Side-chain swaps in a minibinder against GrpB

The target is the GrpB protein from Fusobacteriaceae.

Target sequence: MKEMEADILVSYNPEWNQKFIEERKKLLNEIQEEGIRIEHIGSTSVVGMEAVPTIDMMIGLTEFDRGIKNVKRVLKDNGYREMINHLELSERCLFIKEDDSGTRIFTALVVKVNGRLWRKKLEKKRLLSTSEEARKNYADFKRKNIEECGGNLDEYYRLKEEYFSKK

Starting binder sequence: PSEEDIRIAEELLISILKEVAEIVFSEDDDEGFNLENEEKKMKKIKKLEKKAMKVIQKYLGDSEEGKKTRKESRKIFRAYMLFFLS

Structure prediction before any mutation:
Amino acid sequence: MKEMEADILVSYNPEWNQKFIEERKKLLNEIQEEGIRIEHIGSTSVVGMEAVPTIDMMIGLTEFDRGIKNVKRVLKDNGYREMINHLELSERCLFIKEDDSGTRIFTALVVKVNGRLWRKKLEKKRLLSTSEEARKNYADFKRKNIEECGGNLDEYYRLKEEYFSKK
Amino acid sequence: PSEEDIRIAEELLISILKEVAEIVFSEDDDEGFNLENEEKKMKKIKKLEKKAMKVIQKYLGDSEEGKKTRKESRKIFRAYMLFFLS
């Protein structure tokens, strides 16, 4: 939104955990895959951390090839869309769910449970959860790069498109 | 633009987006979370976005296809960047 992505990082909100718990319960009830796990990842999973208020989830399959079709079906039925299917990334799928205004409210990264990416995401969460300095440094890194890549860039292109469309 | 220009632009853009995805979902780094490494990855992603915009301009220009492709590419890059930074 779309246009206000410049106010992307907000103070930690404990309601993020509740939103994750509710969405996890809903998805687990519908997916019904043996050994499936859903973890809260990203900055909204870290108490006390500034974050883009998108609830990032990681869905882990023990049998990726067998379970992925069902997971995709359930995610689509719950309003998610696959962001990048044409890239054919091995054993990784990213889904997003937006609200009516186009704001991303959930993401779901589908991977193999206990694979390298699964472990890397949880290690990042662990580090940020245990270090106030790491949280502060990472928030500063995010703020710098979001301003350069997200809000400002989108606004620049929006204005350019509007200008040429009026001719 | 010709149908050939459109086809070439799409092929090049898909290749660029594959490179972005490989950076975002990289598993080749055995070190744990590291801000220096994240900054290097962010720089690569920004460079790839510039490359994508040049491809669109070169093959599609300011045509309706160019405007549409530029808009969709911005959405995709934004989604990758925000997920990478999440």

All structures and changes in binding described here are computed predictions, not measurements.

1. The swaps E22Q, E39D and F84N, one in each binder helix, are together predicted to be neutral. The shorter D39 stays against target F141 but loses the salt bridge that E39 makes with target K144. Positions 22 and 84 only graze the target before and after. The starting design remains the parent, the best design so far and the basis of the next variant.

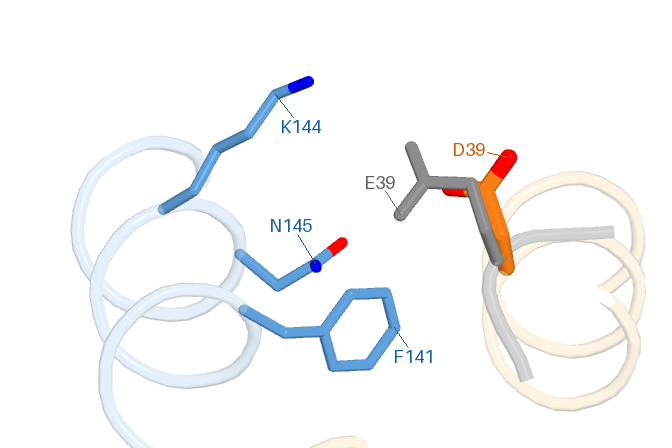
E39D near target F141, K144 and N145, with the old side chain in gray, the new one in orange and target residues in blue. Dashes in these pictures mark polar contacts in a single prediction; the text counts only contacts that most of the models share.

2. G32P leaves the modelled interaction about as strong as before. Proline restricts the backbone in the loop between the binder's first and second helices, but neither it nor glycine makes steady contact with the target here. The swap is not kept.

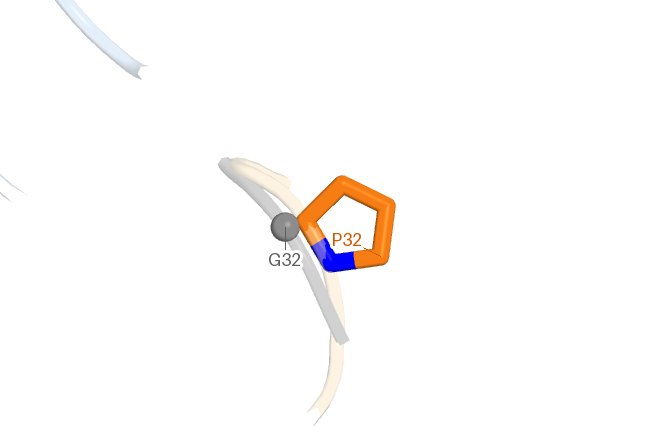
G32P, with no target residue close enough to be drawn.

3. L85Y, near the binder's C-terminus, is predicted to be deleterious. Leucine lies against F141, K142, N145 and I146 of a target helix, and its backbone hydrogen-bonds to target Y138. Tyrosine forms hydrogen bonds with K142 and N145 but loses Y138, F141 and I146, while binder M42 also loses N145. The larger, polar-tipped ring probably fits this partly hydrophobic site poorly, and the parent keeps its leucine.

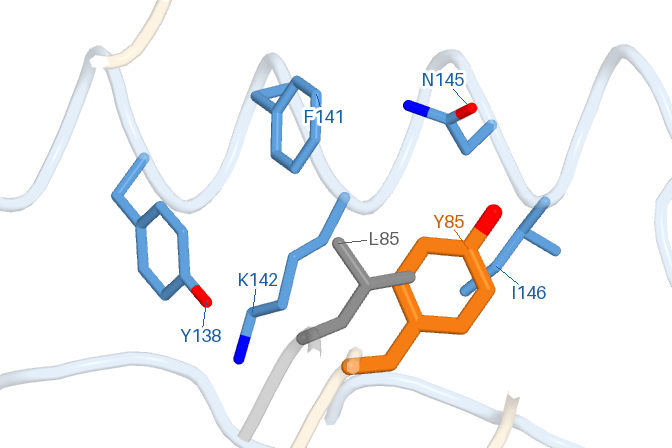
L85Y with target Y138, F141, K142, N145 and I146.

4. With L17Y in the first helix, predicted binding is essentially unchanged. Leucine only brushes target H86 and L87, whereas tyrosine rests against H86. Binder Y80 gains a hydrogen bond to the backbone of target I84, and binder A21 shifts from target L89 to L87. The rearrangement brings no net advantage and is not carried forward.

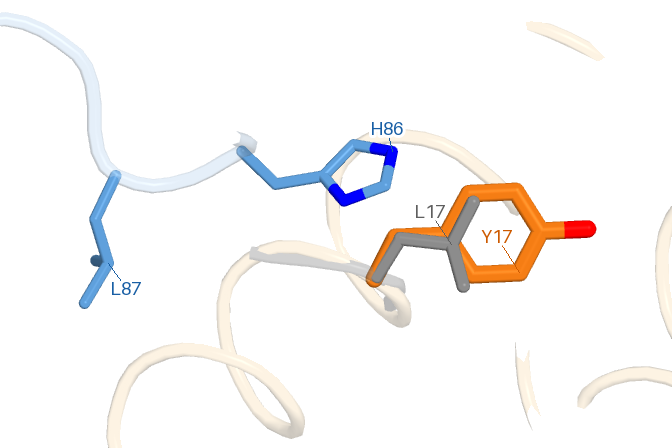
L17Y with target H86 and L87.

5. The charge reversal E31K is predicted to be neutral. Neither side chain at this binder loop position engages the target steadily, which probably explains why the sign of the charge matters so little. The parent stands.

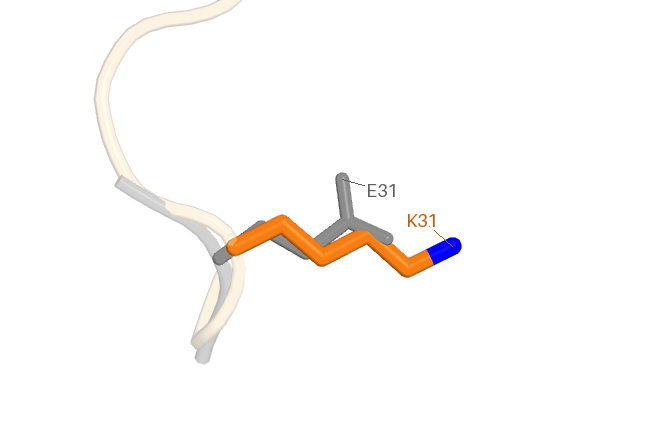
E31K, with no target residue near enough to be shown.

6. E38Y, in the second helix, makes no appreciable difference to the modelled interaction. Glutamate touches target F141; tyrosine keeps that contact, reaches target Y138 and K124, and hydrogen-bonds to the lysine. Losses elsewhere, including the backbone hydrogen bond from binder A79 to target R104, may offset these gains. E38 is retained.

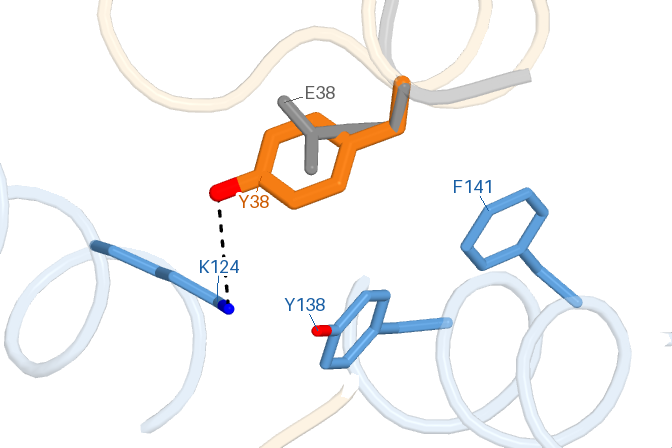
E38Y with target K124, Y138 and F141.

7. With F33L, the modelled interaction gets stronger. Phenylalanine in the binder loop lies against target K124, L127 and Y138. Leucine keeps K124 and Y138 but meets L128 in place of L127, and binder D29 gains a salt bridge to target K120. A smaller, branched side chain may settle between these helical residues more easily than a flat ring. This variant becomes the parent.

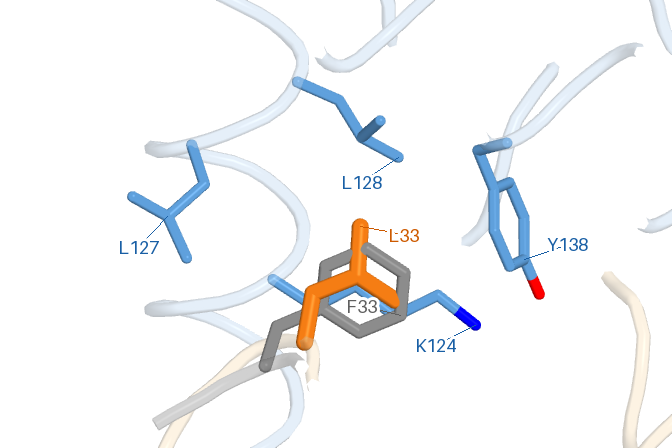
F33L with target K124, L127, L128 and Y138.

8. The combination of L35Y, K46A and F83L is predicted to be neutral. Y35 stays against target Y138 and F141, adding a hydrogen bond to the Y138 backbone but losing N137. A46 gives up the lysine's bonds to target N145 and E148 and touches C149 instead. L83 keeps L94 and L109 on the target's strands, loses T107 and gains a backbone hydrogen bond to K121. Individual effects could be cancelling, and none of these swaps is kept.

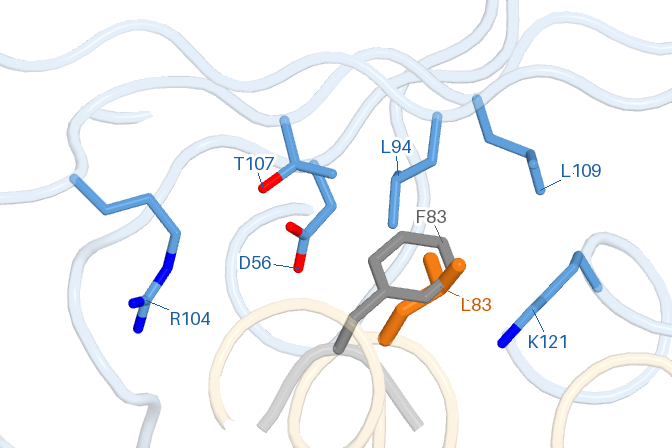
F83L with target D56, L94, R104, T107, L109 and K121.

9. K41E, in the second helix, leaves predicted binding level with the parent's. It removes a positive charge from beside target K120, which should relieve repulsion, but the glutamate finds no steady partner. Binder D30 replaces D29 in the salt bridge to K120, and binder E38 gains one to target K124. Rearranging these charges achieves little, so K41 stays.

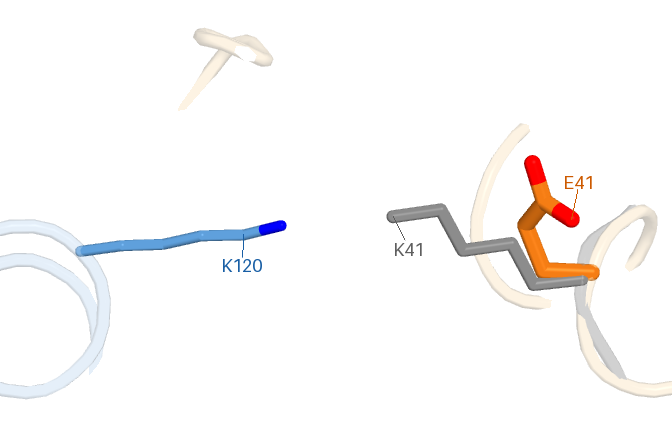
K41E with target K120.

10. A79V, in the third helix, is predicted to be beneficial. Alanine touches target M83, and valine extends the contact to I96 on a target strand. Binder Y80 moves from M83 to target L94, and binder K75 pairs with target E98, although it also approaches the like-charged R81. The added methyl groups plausibly fill hydrophobic space that alanine leaves open. The new parent carries both F33L and A79V.

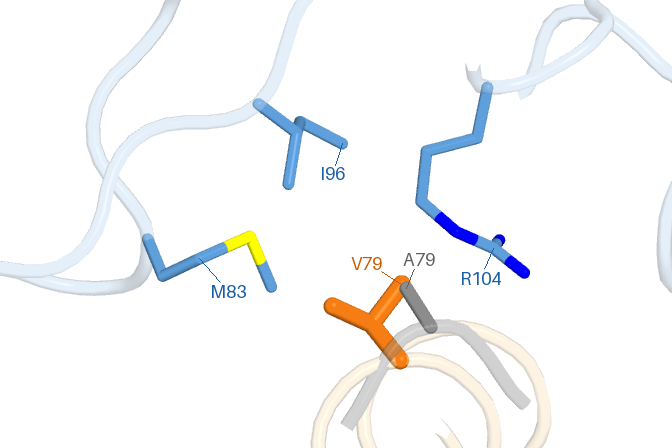
A79V with target M83, I96 and R104.

11. E72M, earlier in the same helix, is neutral in the prediction. Neither glutamate nor methionine holds a contact with the target, so the added hydrophobic surface apparently goes unused. The parent is unchanged.

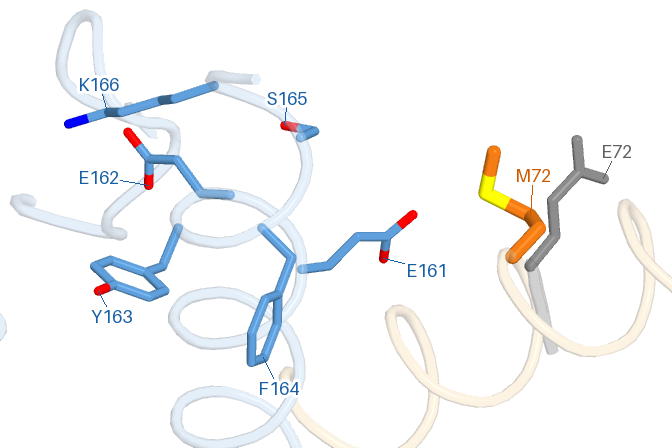
E72M with target residues E161 to K166.

12. The modelled interaction is also little altered by E72F. The aromatic ring finds no lasting partner, and a new salt bridge between binder D29 and target R116 has no evident link to the swap. The variant is set aside.

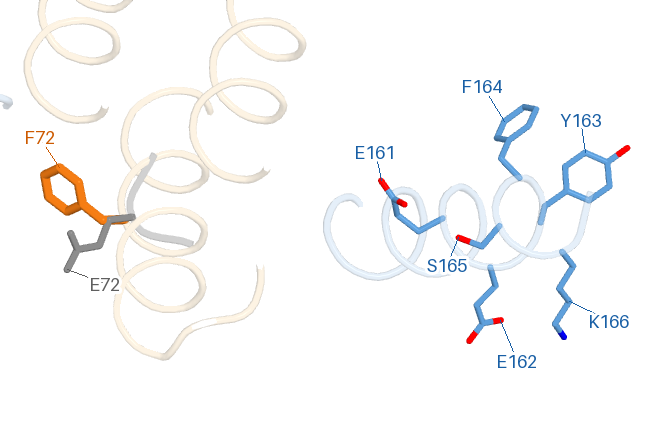
E72F with target residues E161 to K166.

13. E72K is likewise predicted to be neutral, and lysine too makes no steady target contact. Acidic, aliphatic, aromatic and basic side chains all fare alike, suggesting that position 72 lies outside the working interface. Glutamate remains.

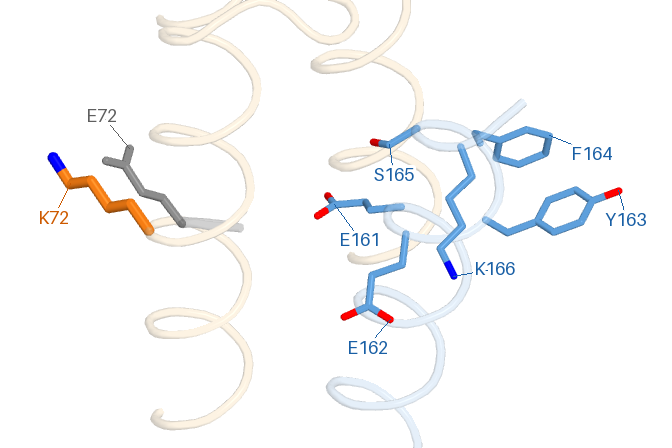
E72K with target residues E161 to K166.

14. K18V, in the first helix, has no clear effect on predicted binding. Lysine lies against target L87, and valine against H86 instead. Binder V79 gains contact with target R104, while binder F25 loses target L89. These exchanges appear to balance, and the swap is dropped.

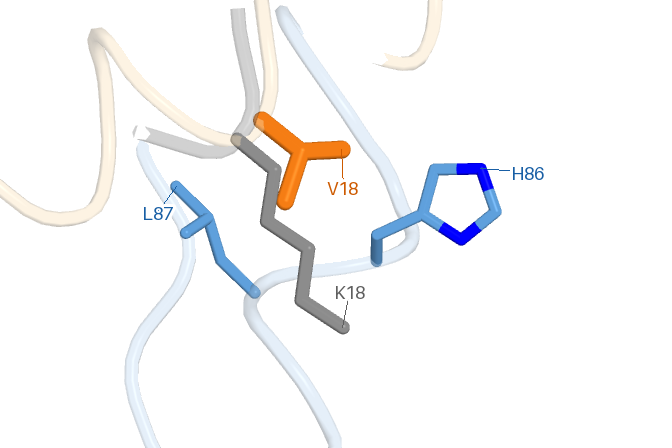
K18V with target H86 and L87.

15. For I14Y, the predicted result is again neutral. Isoleucine scarcely reaches target L87; tyrosine rests on it and hydrogen-bonds to the H86 backbone. Meanwhile binder K75 loses both its salt bridge to target E98 and its proximity to target R81. As at position 17, a tyrosine adds local contact without a net gain and is not adopted.

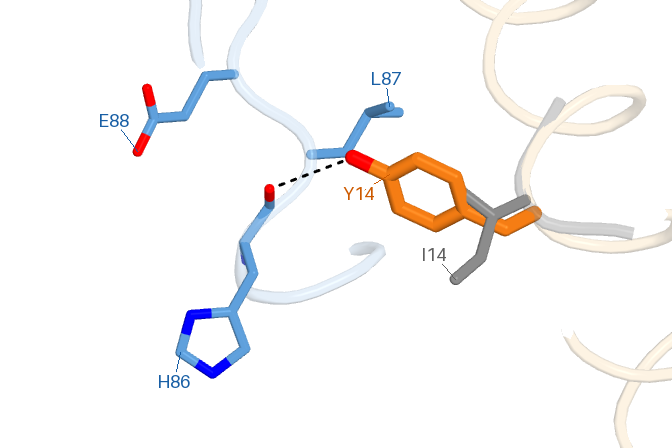
I14Y with target H86, L87 and E88.

16. M81L leaves the modelled interaction much as it is. Both side chains reach from the third helix to target C149, consistent with a site that accepts either medium-sized hydrophobic residue. Binder E39 loses a hydrogen bond to target N145 at no apparent cost. The parent keeps methionine.

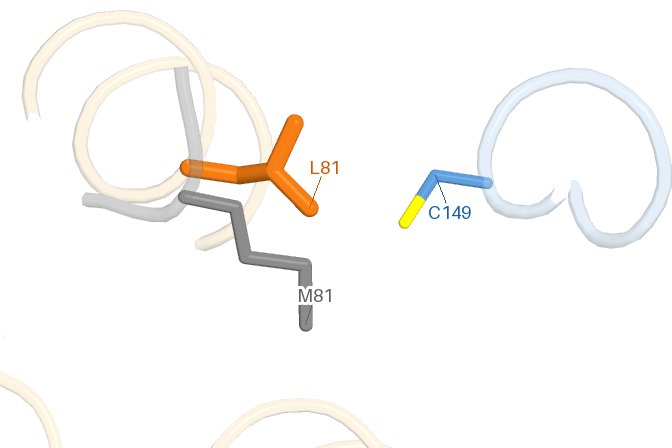
M81L with target C149.

17. The loop swap D29S is predicted to be neutral. Aspartate forms a salt bridge with target K120, which serine only skims. This pair seems dispensable, perhaps because water competes well for charged groups at a protein surface. D29 is nevertheless retained, since serine offers no gain.

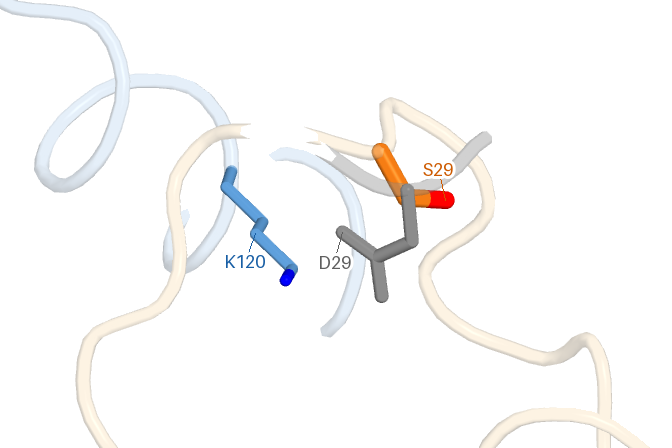
D29S with target K120.

18. When F25L, D28K and G32P are made together, the modelled interaction gets stronger. At the end of the first helix, L25 keeps its contact and backbone hydrogen bond with target R92 but gives up the phenylalanine's contacts with target L89, L94, L109 and L117. Binder E22 now touches L89 and forms a salt bridge with R92, and binder E27 also meets R92. In the loop, K28 hydrogen-bonds through its backbone to target K120, where D28 has no steady contact. P32 lies against target E123, K124 and L127, a surface that glycine hardly reaches. The loop may be seating differently, but no single swap can be credited: G32P alone is neutral in the starting design, and the others are not tried separately. All three are kept.

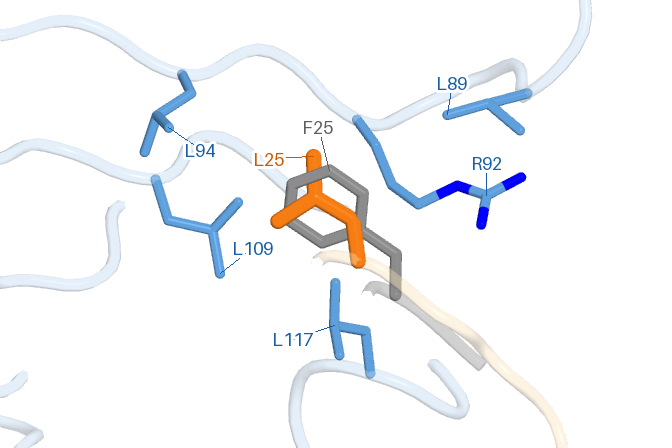
F25L with target L89, R92, L94, L109 and L117.

This variant is the best overall. It carries F25L, D28K, G32P, F33L and A79V, and is predicted, with a confidently modelled interface, to bind far better than the starting design.

Final binder sequence: PSEEDIRIAEELLISILKEVAEIVLSEKDDEPLNLENEEKKMKKIKKLEKKAMKVIQKYLGDSEEGKKTRKESRKIFRVYMLFFLS

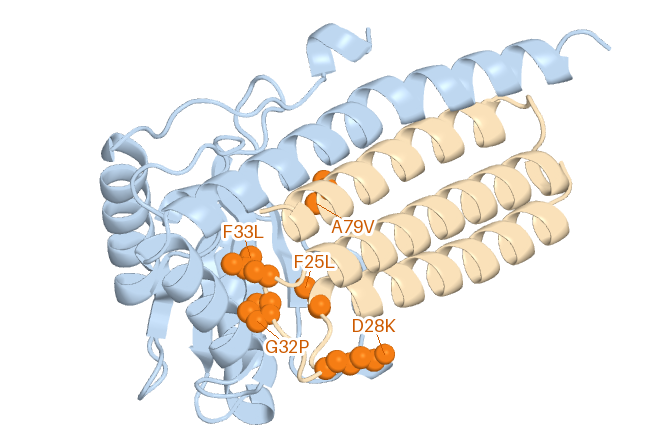
The final complex, with the target in pale blue, the binder in pale orange and side chains that differ from the start as orange spheres.

The predictions favor compact hydrophobic side chains at three binder positions: leucine at 33 against target K124, L127, L128 and Y138; valine at 79 against target M83 and I96; and leucine at 85 against target F141, K142 and N145. They also favor L25, K28 and P32 as a set, with binder E22 and E27 pairing with target R92.

The rest of the modelled interface is retained, though less thoroughly tested. Binder Y80 and F83 lay aromatic rings against the target's strands, L35 covers target Y138 and F141, and the terminal S86 hydrogen-bonds to target S43 and D56. Position 81 accepts methionine or leucine beside target C149.

The clearest thing to avoid is tyrosine at 85. Little predicted benefit comes from tyrosine at 14, 17 or 38, from changing the charge at 29, 31 or 41, or from any swap tried at 72. For this target, the predictions reward the fit of a side chain more than its bulk.